The target was a DUF305 domain-containing protein from a Gemmatimonadota bacterium, possibly a single domain of it. The site comprised neighbouring helical surfaces and the C-terminal tail.

Target sequence: MKRSYSPVLLLSAFAVSLASCGGAARSAADLEALAARNRQGHSPADVRFMANMIPHHAQAVLFAGWAESHEASSSIQIFCARMVVAQRDEIVTMRSWLLERDEPAPPAEYSRMRMPADTDHHAMSGMLTEAQLNELDNARGADFDRLFLKYMITHHEGALAMVDELFSSYGGAQNDFIFKLASDMYADQTTEIEHMQVILDTYEPGW

The binder was an antibody Fv, with heavy (HC) and light (LC) chains each numbered sequentially.

Starting design: VH: DVQLQESGPGLVKPSQSLSLTCSVTGYSIIELYNLNWIRQFPGNKLEWMGYIRREGKTYYNPSLKNRVSITRDTSKNQFFLKLNSVTAEDTARYYCTRLRDLGMYWGQGTLVTVSA VL: DIVMTQSQKFMSTSVGDRVSITCKASQNVINLLAWYQQKPGQSPKLLIYSASNRYTGVPDRFTGSGSGTDFTLTINNMKSEDLADYFCQQLLSLPLTFGAGTKLELK

All structures and outcomes here were computed, and none was measured. Below, binder residues carry HC or LC, and unprefixed residues belong to the target. Each candidate was compared with the baseline, the best design up to that point.

## Candidate 1

HC N34L, LC I30T and LC L91A came out far behind in the prediction, with no reliable binding mode. In the baseline, HC Asn34 lay against Asp201, LC Ile30 covered Ile78 and LC Leu91 grazed Val198. Putting a hydrocarbon beside a carboxylate while trimming hydrophobic side chains may have been costly.

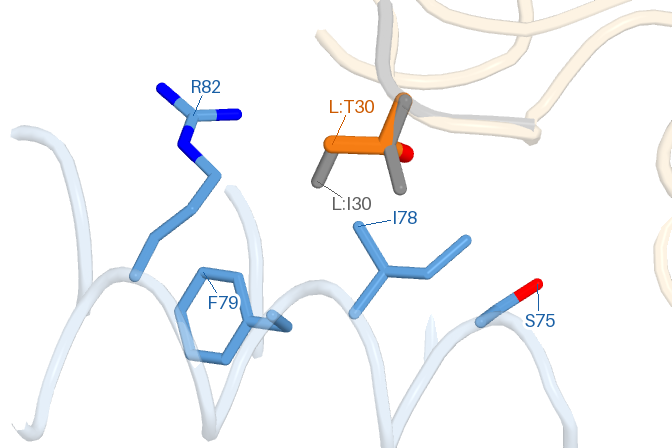
LC I30T laid onto the earlier pose near Ile78, Phe79 and Arg82, with the old side chain gray, the new one orange and target residues blue. In every panel, a dashed line is a polar contact in that particular model; the discussion ignores those that don't recur across predictions.

## Candidate 2

With HC Y51K and LC N28T, the modelled interface deteriorated sharply and the pose became uncertain. HC Tyr51 had hydrogen-bonded to Asp201, while LC Asn28 only brushed Arg82. Lysine offered a complementary charge, but perhaps could not reproduce the placement of the tyrosine hydroxyl.

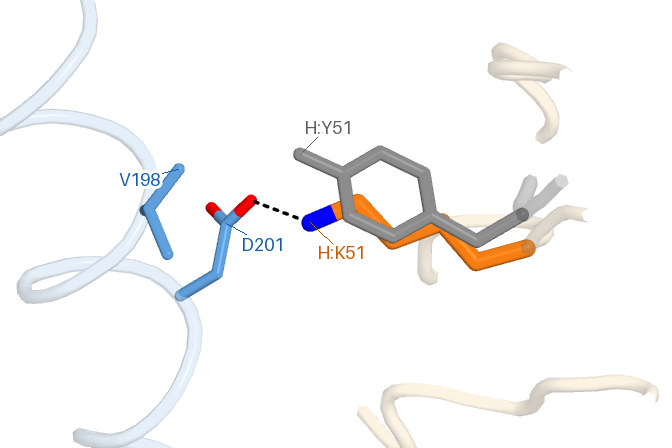
HC Y51K with Val198 and Asp201.

## Candidate 3

LC N31R with LC L94I fell far behind in the prediction and could not be placed reliably. LC Asn31 had hydrogen-bonded to Ser74 and Ser75, a short-range arrangement that arginine may have been too long to keep. The branching also changed at LC 94, which had rested on Val198.

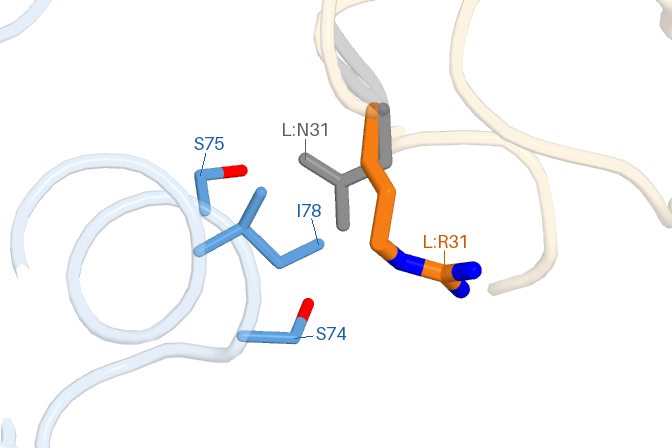
LC N31R laid onto the earlier pose beside Ser74, Ser75 and Ile78.

## Candidate 4

Combining HC Y51S, HC D101L and LC L92F made the modelled interface much worse, leaving no dependable pose. Serine was probably too short to inherit the HC Tyr51 bond to Asp201. HC Asp101 had bonded to Thr202 through its backbone, and LC Leu92 had leaned on His195, so either of those substitutions could also have contributed.

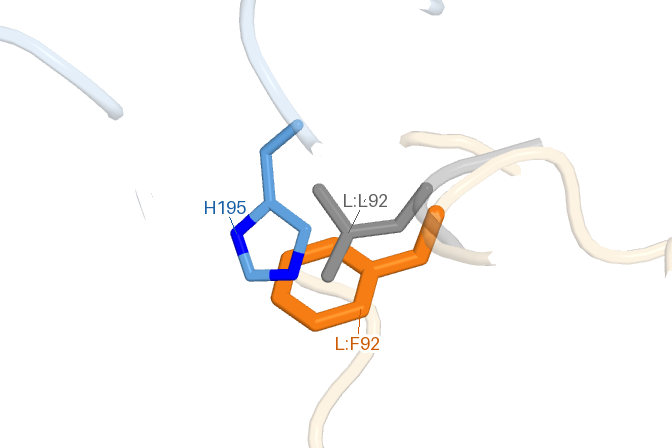
LC L92F beside His195.

## Candidate 5

HC L99I and HC L102P came out well behind in the prediction, without a credible pose. Both leucines had sat against Thr202. Proline removes a backbone NH and restricts conformation, so it plausibly disturbed CDR-H3 more than isoleucine did.

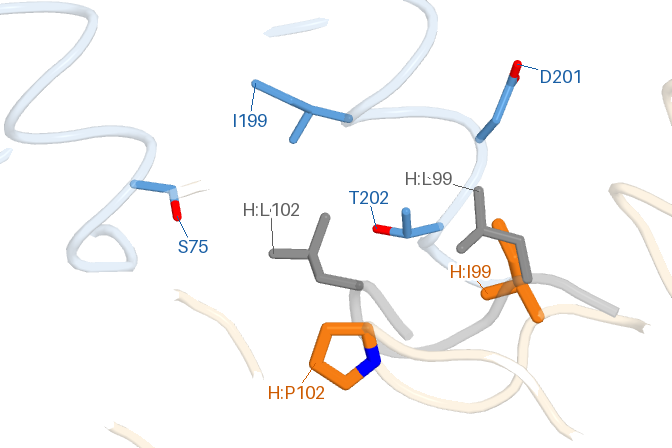
HC L99I and L102P laid onto the earlier pose near Ile199, Asp201 and Thr202.

## Candidate 6

The modelled interface deteriorated greatly with HC R54W and HC L102T, and the docking was unresolved. HC Arg54 had touched Pro205, and HC Leu102 had touched Thr202. A rigid indole may have fitted poorly, or threonine may have covered too little surface.

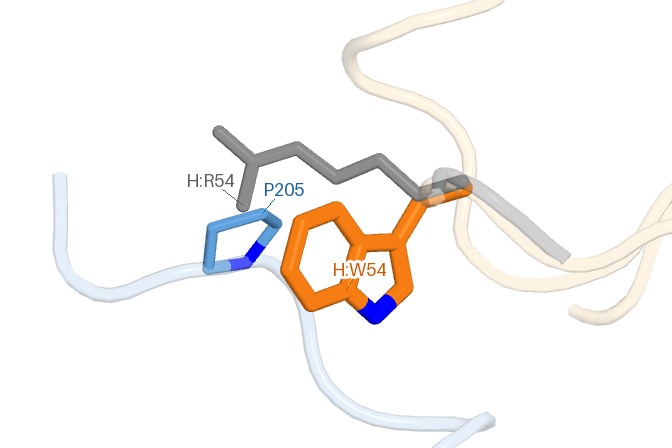
HC R54W laid onto the earlier pose beside Pro205.

## Candidate 7

HC Y33N plus LC L92D finished far behind in the prediction, with no trustworthy pose. HC Tyr33 had spanned Leu200, Asp201 and Pro205. Besides losing that ring, the candidate replaced the leucine against His195 with a carboxylate, which would be costly to bury.

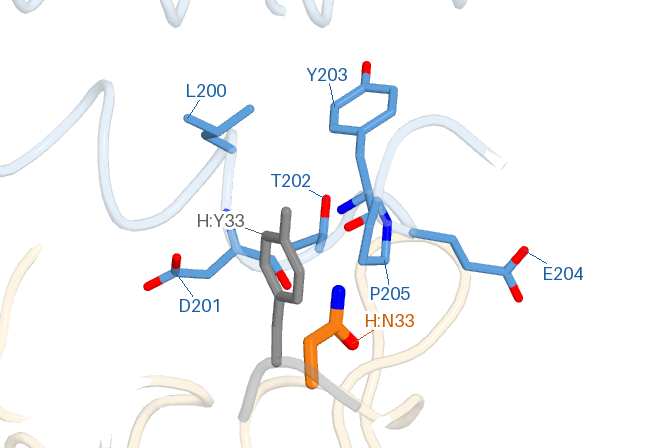
HC Y33N laid onto the earlier pose along Leu200 to Pro205.

## Candidate 8

For HC R53K and HC E55K, the modelled interface deteriorated severely and no pose was convincing. HC Arg53 had contacted Gln197 and formed a salt bridge with Asp201, whereas HC Glu55 had no stable partner. Lysine preserved the charge at HC 53, so these contacts did not readily explain the loss.

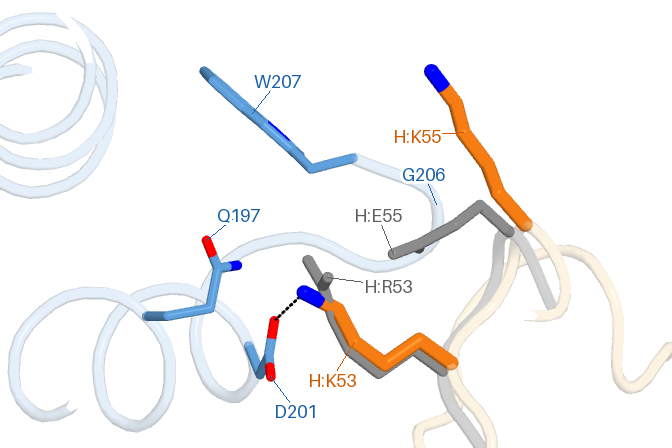
HC R53K and E55K with Gln197, Asp201, Gly206 and Trp207.

## Candidate 9

HC N34T and LC I30L came out ahead in the prediction and became the baseline. HC Thr34 stayed against Asp201 and added a hydrogen bond to its backbone, while HC Leu99 also gained contact with Asp201. LC Leu30 extended beyond Ile78 to Phe79 and Arg82. A small polar group at one position and broader hydrophobic coverage at the other could each have helped.

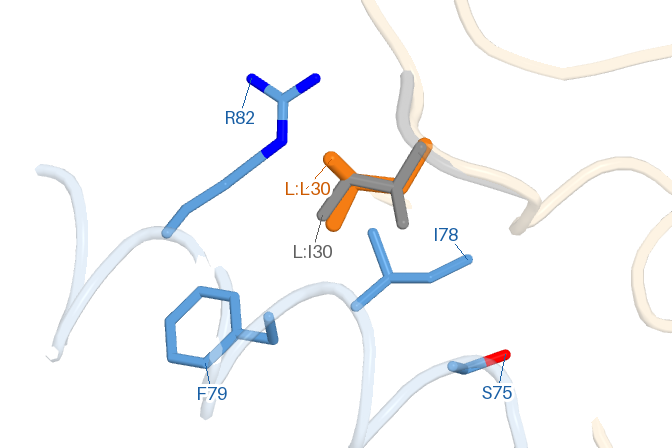
LC I30L with Ser75, Ile78, Phe79 and Arg82.

## Candidate 10

HC R53K with LC L96R dropped far behind in the prediction and lacked a reliable pose. The first substitution again altered the salt-bridge partner of Asp201. The second put a bulky charge where leucine had skimmed Val198, a plausible mismatch.

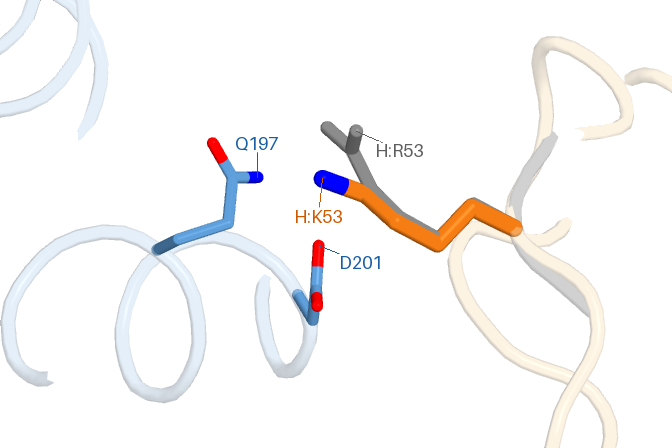
HC R53K laid onto the earlier pose near Gln197 and Asp201.

## Candidate 11

HC Y33S and HC L99V left the modelled interface essentially unchanged, and the baseline stood. HC Tyr33 only grazed Glu204 in this baseline, whereas serine hydrogen-bonded to the backbone of Asp201 and Tyr203. HC Val99 kept Thr202 but lost Asp201. The gains and losses may have cancelled.

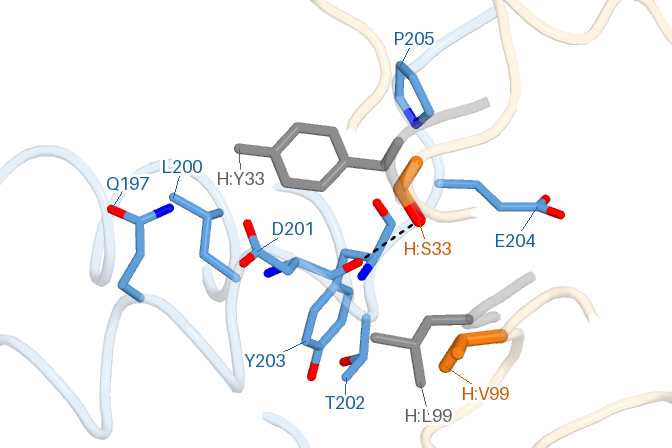
HC Y33S and L99V with Gln197 and Leu200 to Pro205.

## Candidate 12

With HC Y51S and LC L94F, the candidate trailed far behind in the prediction and its placement was uncertain. Phenylalanine may have crowded Val198, where leucine had fitted. Every replacement of HC Tyr51 had accompanied a large loss, suggesting that its bond to Asp201 mattered, although it was never changed alone.

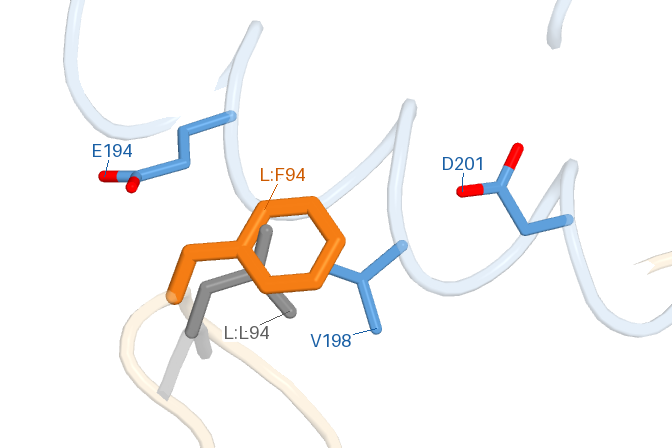
LC L94F near Glu194, Val198 and Asp201.

## Candidate 13

The modelled interface improved with HC L99I, HC L102H and LC N31D, and all were carried forward. Where leucine had simply touched Thr202, HC His102 hydrogen-bonded to it, including backbone to backbone, and also contacted Ile199 and Tyr203. A polar ring seemed well suited to this helix end.

LC Asp31 kept the bonds to Ser74 and Ser75 and added packing against Ser74, while LC Leu92 reached Ile199. HC Ile99 retained only Thr202, and HC Thr34 lost its bond to the Asp201 backbone. No single substitution could be credited, but the tolerance of HC Ile99 pointed towards proline as the problem in candidate 5.

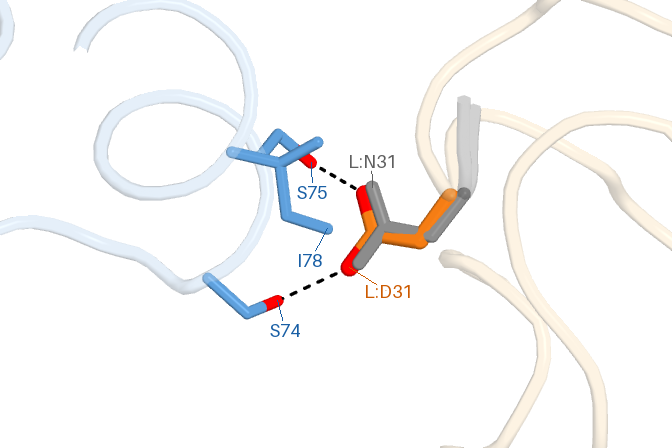
LC N31D with Ser74, Ser75 and Ile78.

## Candidate 14

LC N28E and LC L32T came out behind in the prediction. LC Glu28 turned a glancing contact with Arg82 into a salt bridge, and LC Leu91 gained contact with Thr202. However, LC Leu32 had covered Ser75 and Ile199, and threonine merely brushed Ser75. The lost packing probably outweighed the new ion pair.

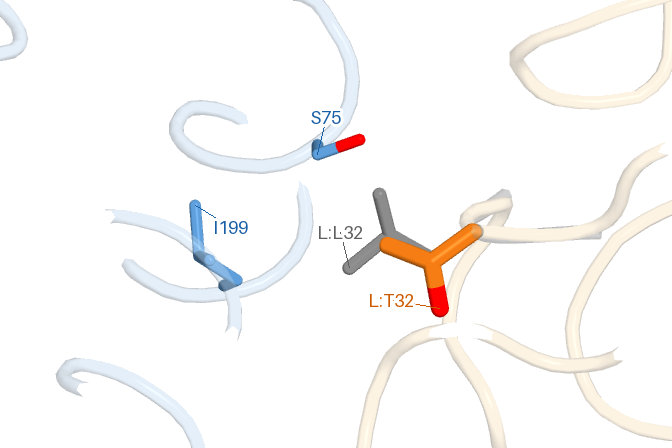
LC L32T with Ser75 and Ile199.

## Candidate 15

With HC R53K and LC Y55H, the modelled interface improved, giving a new baseline. HC Lys53 kept the salt bridge to Asp201 but gave up Gln197. Neither tyrosine nor histidine at LC 55 made steady target contact, so any effect there was presumably indirect.

Elsewhere, HC Tyr33 gained a backbone hydrogen bond with Glu204, HC Arg100 met Pro205, and HC Asp101 regained its backbone bond to Thr202. The losses in candidates 8 and 10 therefore probably reflected the accompanying substitutions or the earlier backgrounds.

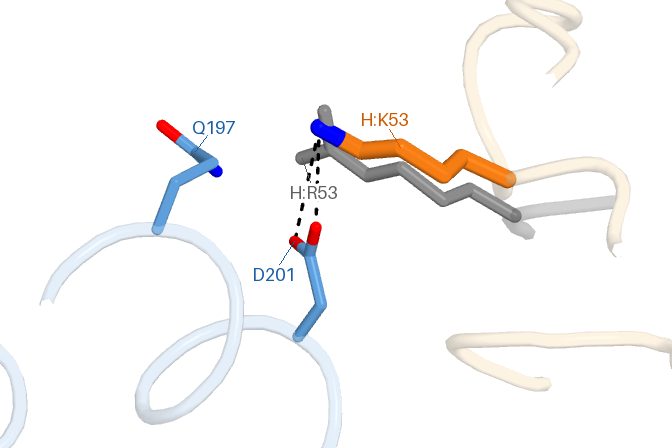
HC R53K with Gln197 and Asp201.

## Candidate 16

HC Y33G, LC D31G and LC S93G came out far behind in the prediction. HC Tyr33 had by then lain against Asp201 and Tyr203 to Pro205, and glycine held none of them. LC Gly31 lost the bonds to Ser74 and Ser75, while LC 93 remained marginal near His195 and Val198.

HC Thr34 traded packing on Asp201 for a bond to its backbone, and the LC Leu30 backbone bonded to Ser75. However, HC Arg98 lost its salt bridge to Glu204 and HC Arg100 left Gly206. Removing side chains apparently loosened both ends of the interface.

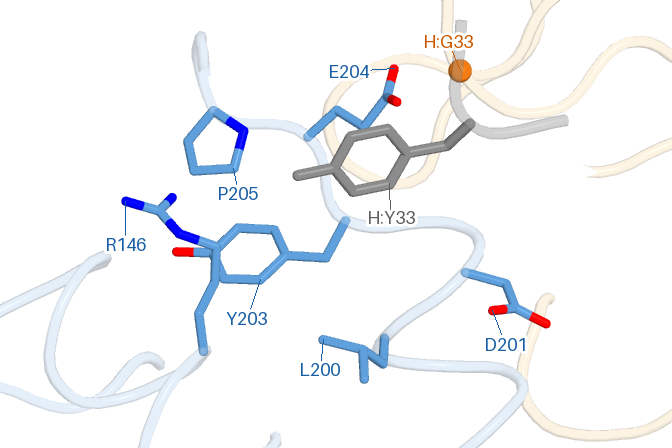
HC Y33G with Arg146, Leu200, Asp201 and Tyr203 to Pro205.

## The final design

Candidate 15 was the best overall, far ahead of the start in the prediction and with a confidently modelled interface. It carried HC N34T, R53K, L99I and L102H, and LC I30L, N31D and Y55H.

Final sequence: VH: DVQLQESGPGLVKPSQSLSLTCSVTGYSIIELYTLNWIRQFPGNKLEWMGYIKREGKTYYNPSLKNRVSITRDTSKNQFFLKLNSVTAEDTARYYCTRIRDHGMYWGQGTLVTVSA VL: DIVMTQSQKFMSTSVGDRVSITCKASQNVLDLLAWYQQKPGQSPKLLIYSASNRHTGVPDRFTGSGSGTDFTLTINNMKSEDLADYFCQQLLSLPLTFGAGTKLELK

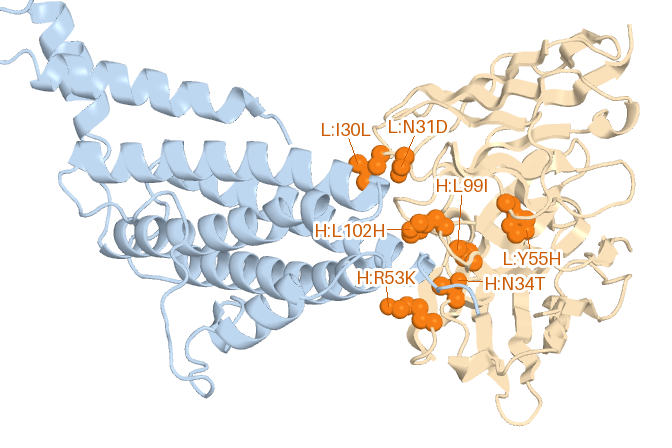
The whole final complex, with the target pale blue, the binder pale orange and side chains differing from the start as orange spheres.

## What the target wanted

The predictions favored polar partners around Asp201: tyrosine at HC 51, a positive charge at HC 53 and threonine at HC 34. Thr202 was held by HC Ile99, the HC Asp101 backbone and the hydrogen-bonding ring of HC His102. Along the tail, HC Arg98 paired with Glu204, while HC Tyr33 and HC Arg100 supplied packing, although serine at HC 33 had been tolerated in an earlier baseline.

On the helical surfaces, the models preferred a short polar side chain at LC 31 for Ser74 and Ser75. They favored leucines at LC 30, 32, 92 and 94 to cover Ile78, Phe79, His195, Val198 and Ile199.

The predictions argued against replacing HC Tyr51, putting proline at HC 102, reducing contact residues to glycine, shrinking LC Leu32, and adding charge or bulk to the CDR-L3 leucines. Because substitutions were always tested together, each of these preferences remained an inference.